# Mutations in an antibody Fv directed at UPF0147 protein MA03_06815

Target, UPF0147 protein MA03_06815 from Thermofilaceae: MAQEMAPQVRTAIEILKQIADDRGVPRNIRRVATEAIEILMDNKMSTGLRAATVISKLDEVSTDPNMPLFARTKIWQVTSLLEQVKD

Starting Fv, with heavy (HC) and light (LC) chains each numbered sequentially: VH: EVQLVESGPALVKPTQTLTLTCSFSGFSPKKSIRFISWIRQPPGKALEWLALIASNPYDEYITYSSSLKTRLTISKDTSKSQVVLTMTNMDPVDTATYYCARIDVTDGSITFGPYLWGRGTLVTVSS VL: QPVLTQPPSASGTPGQRVTISCSGSSSVIELTNISWYQQVPGTAPKLLIYGNGNRPSGVPDRFSGSKSATSASLAISGLQSEDEADYYCAALDFSGGLVTVFGGGTKLTVL

The two are predicted to dock like this:
Amino acid sequence: MAQEMAPQVRTAIEILKQIADDRGVPRNIRRVATEAIEILMDNKMSTGLRAATVISKLDEVSTDPNMPLFARTKIWQVTSLLEQVKD
Amino acid sequence: EVQLVESGPALVKPTQTLTLTCSFSGFSPKKSIRFISWIRQPPGKALEWLALIASNPYDEYITYSSSLKTRLTISKDTSKSQVVLTMTNMDPVDTATYYCARIDVTDGSITFGPYLWGRGTLVTVSS
Amino acid sequence: QPVLTQPPSASGTPGQRVTISCSGSSSVIELTNISWYQQVPGTAPKLLIYGNGNRPSGVPDRFSGSKSATSASLAISGLQSEDEADYYCAALDFSGGLVTVFGGGTKLTVL
Repeated sequence: MAQEMAPQVRTAIEILKQIADDRGVPRNIRRVATEAIEILMDNKMSTGLRAATVISKLDEVSTDPNMPLFARTKIWQVTSLLEQVKD
Repeated sequence: EVQLVESGPALVKPTQTLTLTCSFSGFSPKKSIRFISWIRQPPGKALEWLALIASNPYDEYITYSSSLKTRLTISKDTSKSQVVLTMTNMDPVDTATYYCARIDVTDGSITFGPYLWGRGTLVTVSS
Repeated sequence: QPVLTQPPSASGTPGQRVTISCSGSSSVIELTNISWYQQVPGTAPKLLIYGNGNRPSGVPDRFSGSKSATSASLAISGLQSEDEADYYCAALDFSGGLVTVFGGGTKLTVL
């Protein structure tokens, strides 16, 4: 009866918060992380749609040459978690 | 096609420092982050991950096996298209085949583990 | 360090379907993507499966991967004699800073 949020989604939100709060990450990337968290918490969307929407949004920013490698690895971790999420 | 070749000594005495070189060629000019990892395999035993270096023109990212981190150093020599691993204070239990491998994106495919492996180089540590 | 556990051996006859398991804690299996490697004796490992179930170009579709919360599986259908090899599962552990964790390996014998 329990589970409202998949552990993959919960872990993805935690990592996105680390990005959003890290002053070593460029402002545009921190903003994308914040927006991704908002999407993942939007109860009006199915969980699979939330995950797919965030993956698409993160992919758009992944081409930014100014993204530090440590942030890129965290974004790849979020993508790998959310790719496992189905409706 | 990307190719990786490990080189270094076949025989090392206990307490010596091992230096291994991973040379890579045939790189695509595509924009990609290059993750090079070192993995070893003692004869007849399982694979053991050692270290990773990732780099792009702006920065680099390095991680080590937690149990071996005080003995390992990984670095990149961009002028020679090489990654170098050193391991101090070698012991007979470190006898293994040492591989370098790539785990970065190529052709837009994402792999989250080693996918292109060198052929390996056997290092024997013997007193 | 997380541990991935595989049976030390498996066997089958040509044409059969064989599965090789890879088990671990849910924090490792459920929260990571699992890869599978084939290692023919005397050669380097070769990637068979990444991202839990994706095949690289050149890997036959008779190799497949799947995952649950605490276990991953490699399935080989239509078993062939050249499939005799060692098989390793692996996970990329982001919490340790991109550490690759390998299972202990499974020796597959084709009878």

Every structure and effect described here was computed, not measured.

## The heavy-chain loops and the surface around target W76

The first candidate carried HC P29S+R34T, at two CDR-H1 positions that made no steady contact with the target. It was predicted to stabilize the complex and became the parent. Neither new residue engaged the target, while HC I33 lost its packing against target R72 and LC E30 its backbone hydrogen bond to target Q8. The contacts do not explain the gain.

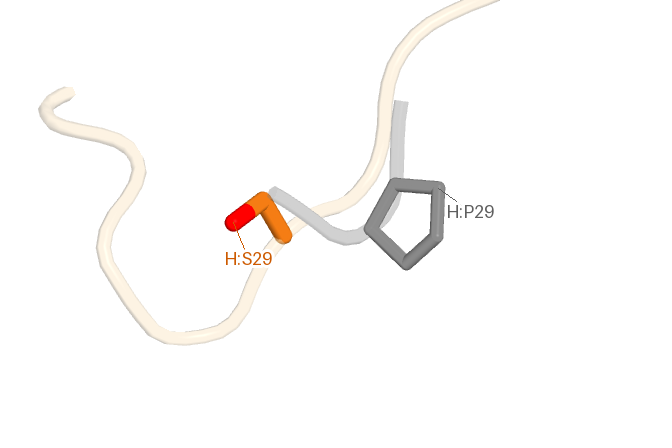
HC P29S, with the old side chain gray and the new one orange; target residues, blue in close-ups, are too distant to appear here. Only one of the repeated predictions is pictured each time, with dashes for its possible hydrogen bonds; the description keeps to bonds found in a majority of the models.

HC E60D+P114F shortened a CDR-H2 acid that grazed target L69 and replaced a CDR-H3 proline with no steady contact. The pair was predicted to stabilize the complex and was carried forward. Neither position gained a contact, but hydrogen bonds appeared from the HC G108 backbone to target W76 and from LC N33 to target S80. The benefit may have been indirect, arising from how the loops settled.

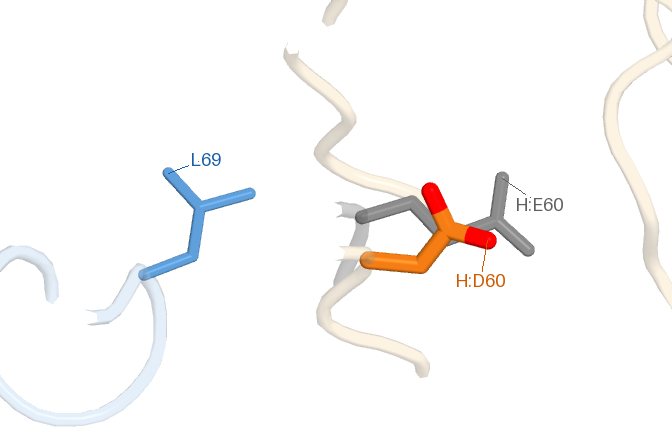
HC E60D beside target L69.

HC I110R + LC N33L changed a CDR-H3 isoleucine that lay against target W76 and the CDR-L1 asparagine bonded to target S80. The modelled complex was destabilized, and the parent was kept. HC R110 formed salt bridges with target D59 and E83, but LC L33 could only pack against target S80, and the HC G108 hydrogen bond disappeared. Surface charge pairs, which compete with water, may not have repaid these losses.

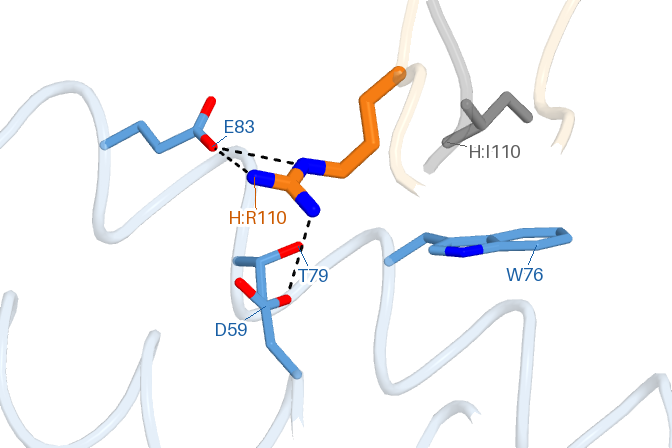
HC I110R with target D59, W76, T79 and E83.

HC I110E + LC N52H replaced the same isoleucine with an acid and altered a CDR-L2 residue that brushed target Q84. This was predicted to destabilize the complex severely, and the parent remained. No reliable pose was obtained. Both charged replacements of HC I110 fit a preference for nonpolar contact with target W76, although neither was tested alone.

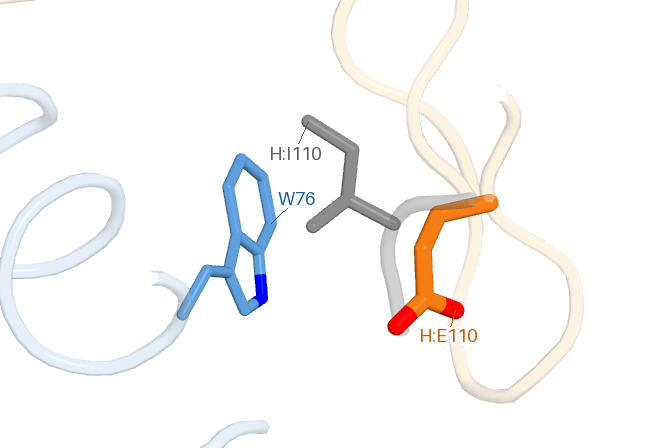
HC I110E near target W76.

## CDR-H2 at target L69, with partner loops

In HC D59Y+G108F, the original CDR-H2 aspartate packed against target L69 and hydrogen-bonded to its backbone, while the CDR-H3 glycine bonded to target W76. A large destabilization was predicted, and neither mutation was kept. The pose shifted: HC Y59 lay against target L69, R72 and W76, and HC F108 against target D59 and S62. Both hydrogen bonds vanished, as did packing of HC Y61 on target F70 and HC V105 on target W76. The added rings were perhaps too bulky for the original fit.

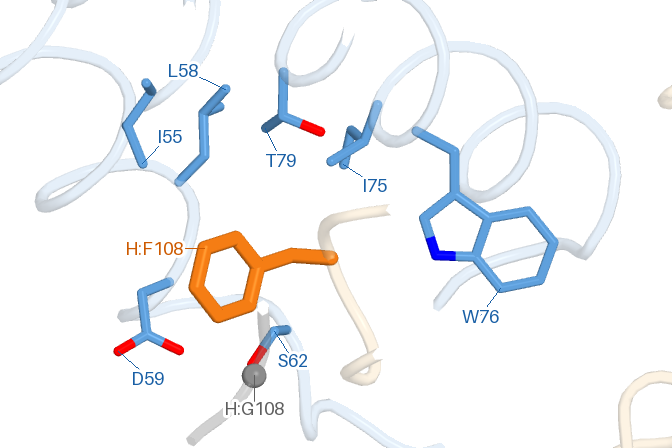
HC G108F, with the old binder laid onto the new pose, near target D59, S62 and W76.

The next candidate, HC D59S + LC N33D, changed the residues hydrogen-bonded to the target L69 backbone and to target S80. It was predicted to destabilize the complex strongly and was dropped. The Fv could not be placed with confidence. Serine may be too short to reach the backbone, and aspartate lacks the hydrogen-bond donor of asparagine, so either change could have contributed.

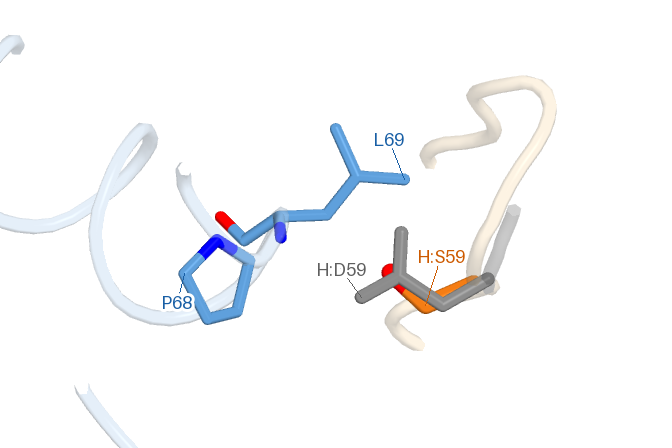
HC D59S, laid onto the parent's pose, with target P68 and L69.

## The edges of CDR-H2 and CDR-H3, and the light-chain loops

HC Y58F + LC D93N removed the hydroxyl from a CDR-H2 tyrosine that skimmed target P65 and neutralized a CDR-L3 aspartate with no steady contact. The computed complex was stabilized, and this candidate became the parent. HC F58 made no steady contact, whereas LC N93 packed against target Q77. A neutral amide may sit beside that glutamine at a lower desolvation cost than a carboxylate, though the mutations were not tested separately.

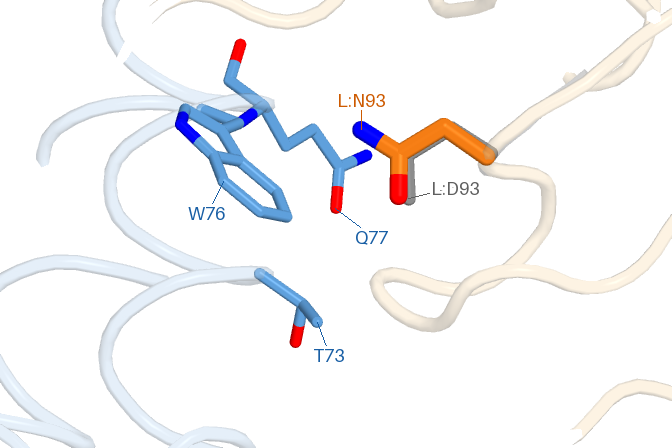
LC D93N with target T73, W76 and Q77.

HC P57E+F58Y introduced an acid and restored the tyrosine at adjacent CDR-H2 positions, neither in steady contact with the target. Predicted stability was essentially unchanged, so the parent stayed. HC Y58 packed against target P65, and HC E57 found no partner. This edge of the loop appeared tolerant, unless opposing effects cancelled.

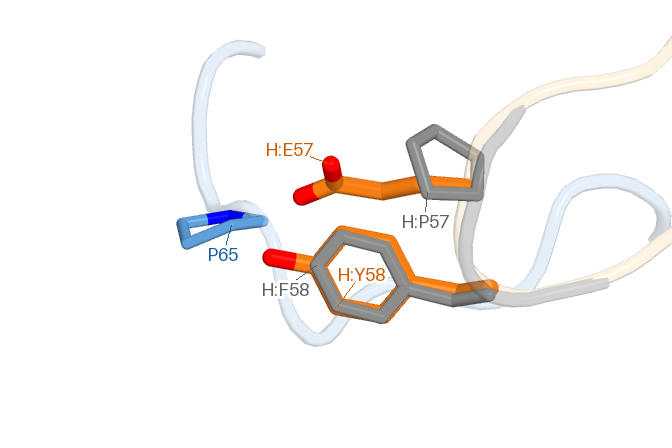
HC P57E+F58Y with target P65.

HC F58Y+T111N paired the same reversion with a change at a CDR-H3 threonine that also lacked steady contact. It was predicted to destabilize the complex greatly and was set aside. HC Y58 only grazed target P65, and HC N111 did not engage the target. The HC G108 hydrogen bond was lost, and LC F94 replaced LC N93 against target Q77. The β-branched threonine may help to shape CDR-H3.

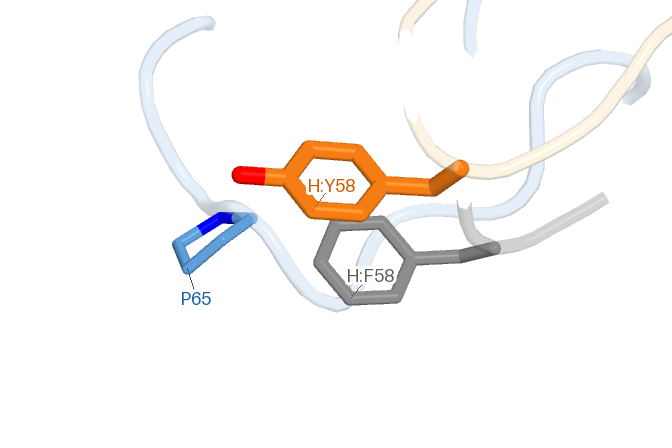
HC F58Y near target P65.

HC A54I+T111N combined that threonine mutation with enlargement of a CDR-H2 alanine in marginal contact with target L69. Destabilization was predicted, and the parent was retained. HC I54 packed against target L69 in place of HC I33. CDR-H3 again lost the HC G108 hydrogen bond, along with packing of HC F112 on target S80, consistent with a structural role for HC T111.

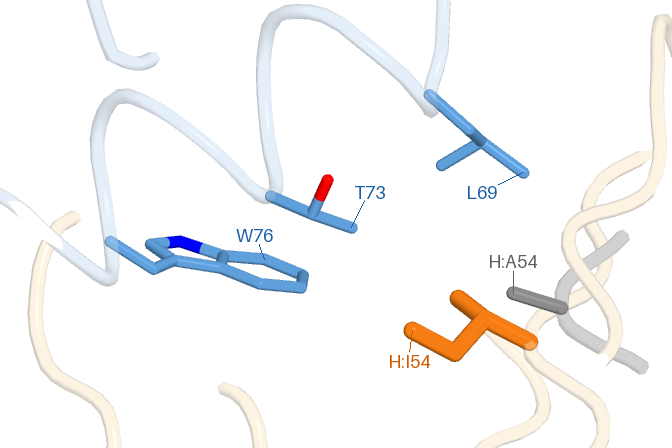
HC A54I with target L69, T73 and W76.

HC F58Y + LC T32S restored the tyrosine and trimmed a CDR-L1 threonine that lightly touched target Q84. The pair was predicted to destabilize the complex and was not adopted. Contacts at both positions were unchanged. However, LC F94 gained packing on target Q77, S80 and L81, while HC F112 left target W76, LC N93 left target Q77, and LC N33 lost its hydrogen bond. This exchange may have been unfavorable, but its cause was unclear.

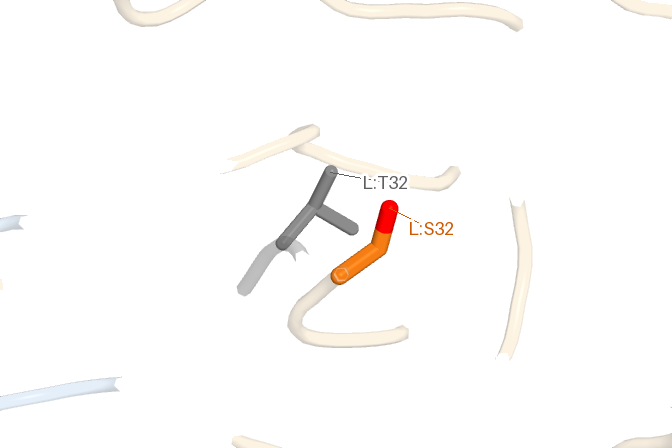
LC T32S, with no target residue near enough to be drawn.

HC A54I + LC T32S brought together the mutations at the fringes of target L69 and Q84. The modelled complex was about as stable as the parent, which was kept. In a shifted pose, HC I54 packed against target L69 and W76, and hydrogen bonds linked LC S32, HC S109 and HC I110 to target Q84, E83 and S80, respectively. These may have offset the loss of the HC G108 bond and of HC I33 and N56 packing on target L69.

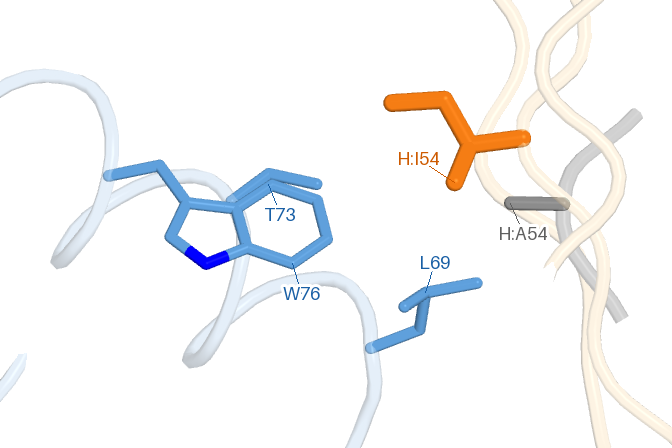
HC A54I beside target L69, T73 and W76.

In HC F58Y + LC G96R, the reversion accompanied replacement of a CDR-L3 glycine whose backbone hydrogen-bonded to target Q77. The prediction was a destabilized complex, leaving the parent in place. LC R96 made no steady contact, LC N93 left target Q77, and HC Y61 left target T73, although LC L31, F94 and S95 gained contacts. Glycine may permit a loop conformation that larger residues disfavor.

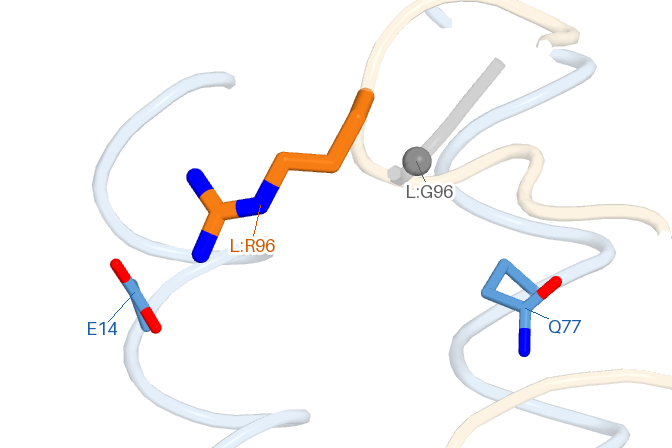
LC G96R with target E14 and Q77.

HC A54I + LC V99T again enlarged the alanine near target L69 and made a noncontacting CDR-L3 valine polar. Computed stability hardly changed, and the mutations were not carried forward. HC I54 took over target L69 from HC I33, which also left target W76, and LC F94 took over target Q77 from LC N93. LC T99 made no steady contact. Packing seemed to be redistributed without net benefit.

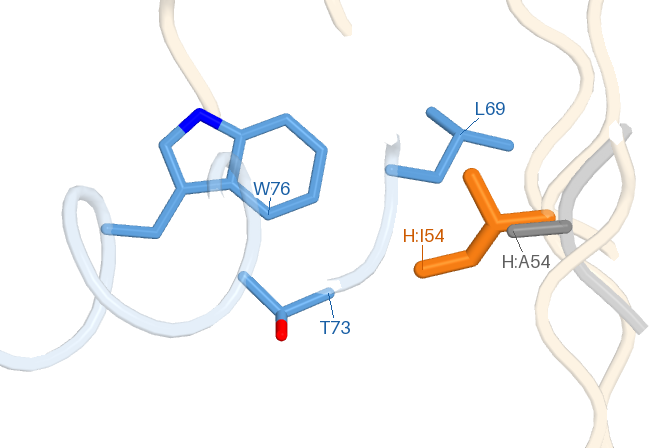
HC A54I and nearby target L69, T73 and W76.

## Contacts from target P7 to the L69–S80 helix

HC D60M + LC E30Y replaced two peripheral acids, one in CDR-H2 grazing target L69 and one in CDR-L1 grazing target P7, Q8 and Q84. This was predicted to destabilize the complex sharply and was discarded. HC M60 remained marginal, while LC Y30 packed against target P7 and Q8 and hydrogen-bonded to the latter. Only the packing of LC N93 on target Q77 was lost, so the contacts do not account for so large an effect.

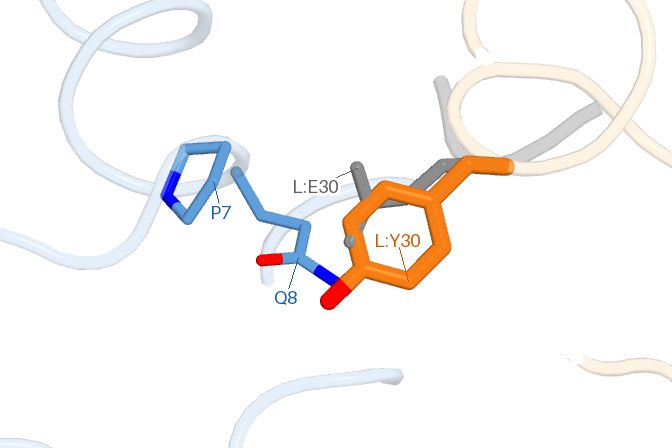
LC E30Y with target P7 and Q8.

HC S55I+F112T changed a CDR-H2 serine at the edge of target L69 and the CDR-H3 phenylalanine resting on target W76 and S80. Severe destabilization was predicted, and the parent stood. No dependable pose emerged. Threonine probably could not replace the broad surface of the aromatic ring, although the isoleucine may also have crowded CDR-H2.

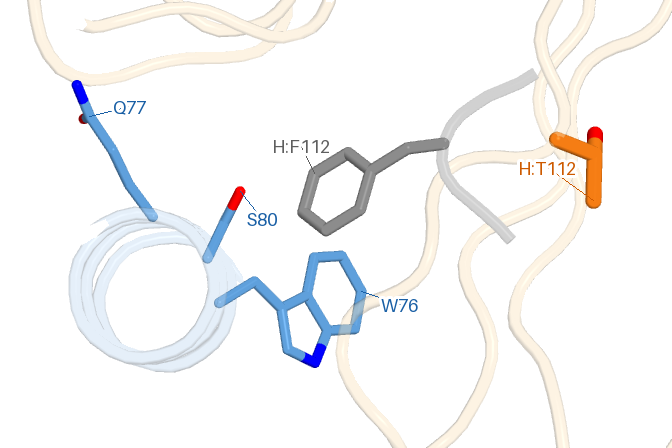
HC F112T with target W76, Q77 and S80.

HC F35G + LC S95L removed a CDR-H1 ring that lay against target W76 and enlarged a CDR-L3 serine that brushed target Q77. The computed complex was greatly destabilized, and the pair was dropped. HC G35 made no steady contact, and the HC G108 hydrogen bond was lost. A new backbone hydrogen bond from LC L95 to target K74 and packing of HC F58 on target P65 apparently could not compensate for poorer enclosure of the tryptophan.

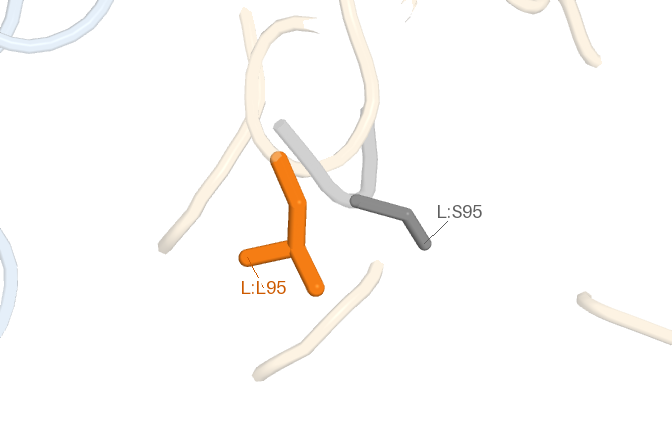
LC S95L, with no target residue close enough to be shown.

HC D59N + LC G96N placed asparagines at the positions hydrogen-bonded to the target L69 backbone and to target Q77. The candidate was predicted to destabilize the complex strongly, so the parent was retained. Its pose was too uncertain for contacts to be assigned. An amide generally accepts hydrogen bonds less strongly than a carboxylate, and losing the glycine may also have strained CDR-L3.

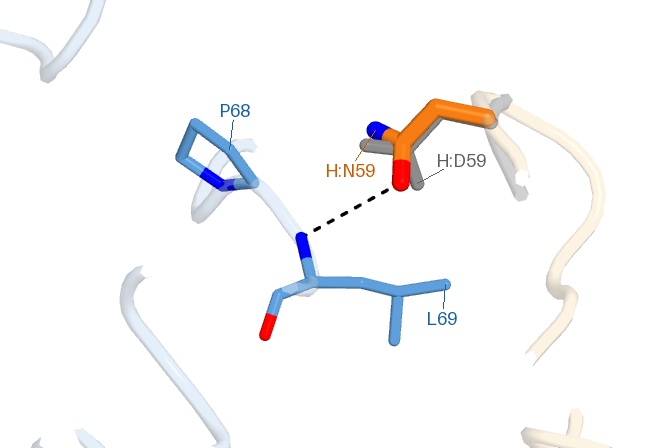
HC D59N with target P68 and L69.

## The interface as a whole

The best design combined HC P29S+R34T+Y58F+E60D+P114F with LC D93N. Its complex was predicted to be far more stable than the starting one, and its interface was modelled with moderate confidence.

Final sequence: VH: EVQLVESGPALVKPTQTLTLTCSFSGFSSKKSITFISWIRQPPGKALEWLALIASNPFDDYITYSSSLKTRLTISKDTSKSQVVLTMTNMDPVDTATYYCARIDVTDGSITFGFYLWGRGTLVTVSS VL: QPVLTQPPSASGTPGQRVTISCSGSSSVIELTNISWYQQVPGTAPKLLIYGNGNRPSGVPDRFSGSKSATSASLAISGLQSEDEADYYCAALNFSGGLVTVFGGGTKLTVL

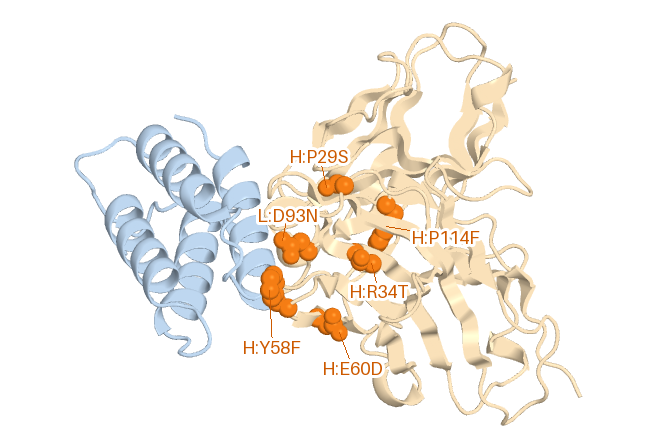
The final complex, with the target pale blue, the binder pale orange and side chains that differ from the start as orange spheres.

Because mutations came in pairs, preferences at single positions remain inferences. The predictions favored a nonpolar enclosure for target W76, built from aromatic HC F35 and F112 and aliphatic HC I33, V105 and I110, with a backbone hydrogen bond from HC G108. At target L69 they favored aspartate at HC 59, flanked by HC I33 and N56, with HC Y61 covering target F70 and T73. The light chain supplied leucines, LC L31 against target P7, Q8 and L81 and LC L98 against target T73. It also supplied neutral amides, LC N33 at target S80 and LC N93 at target Q77, where the LC G96 backbone made a hydrogen bond.

The predictions disfavored candidates that put a charge at HC 110, removed the ring of HC F35 or F112, or replaced HC D59, HC G108, HC T111, LC N33 or LC G96. New contacts from larger side chains did not by themselves signal a gain. What the predictions favored was change at peripheral loop positions that preserved the side chains around target W76 and the aspartate bonded to target L69.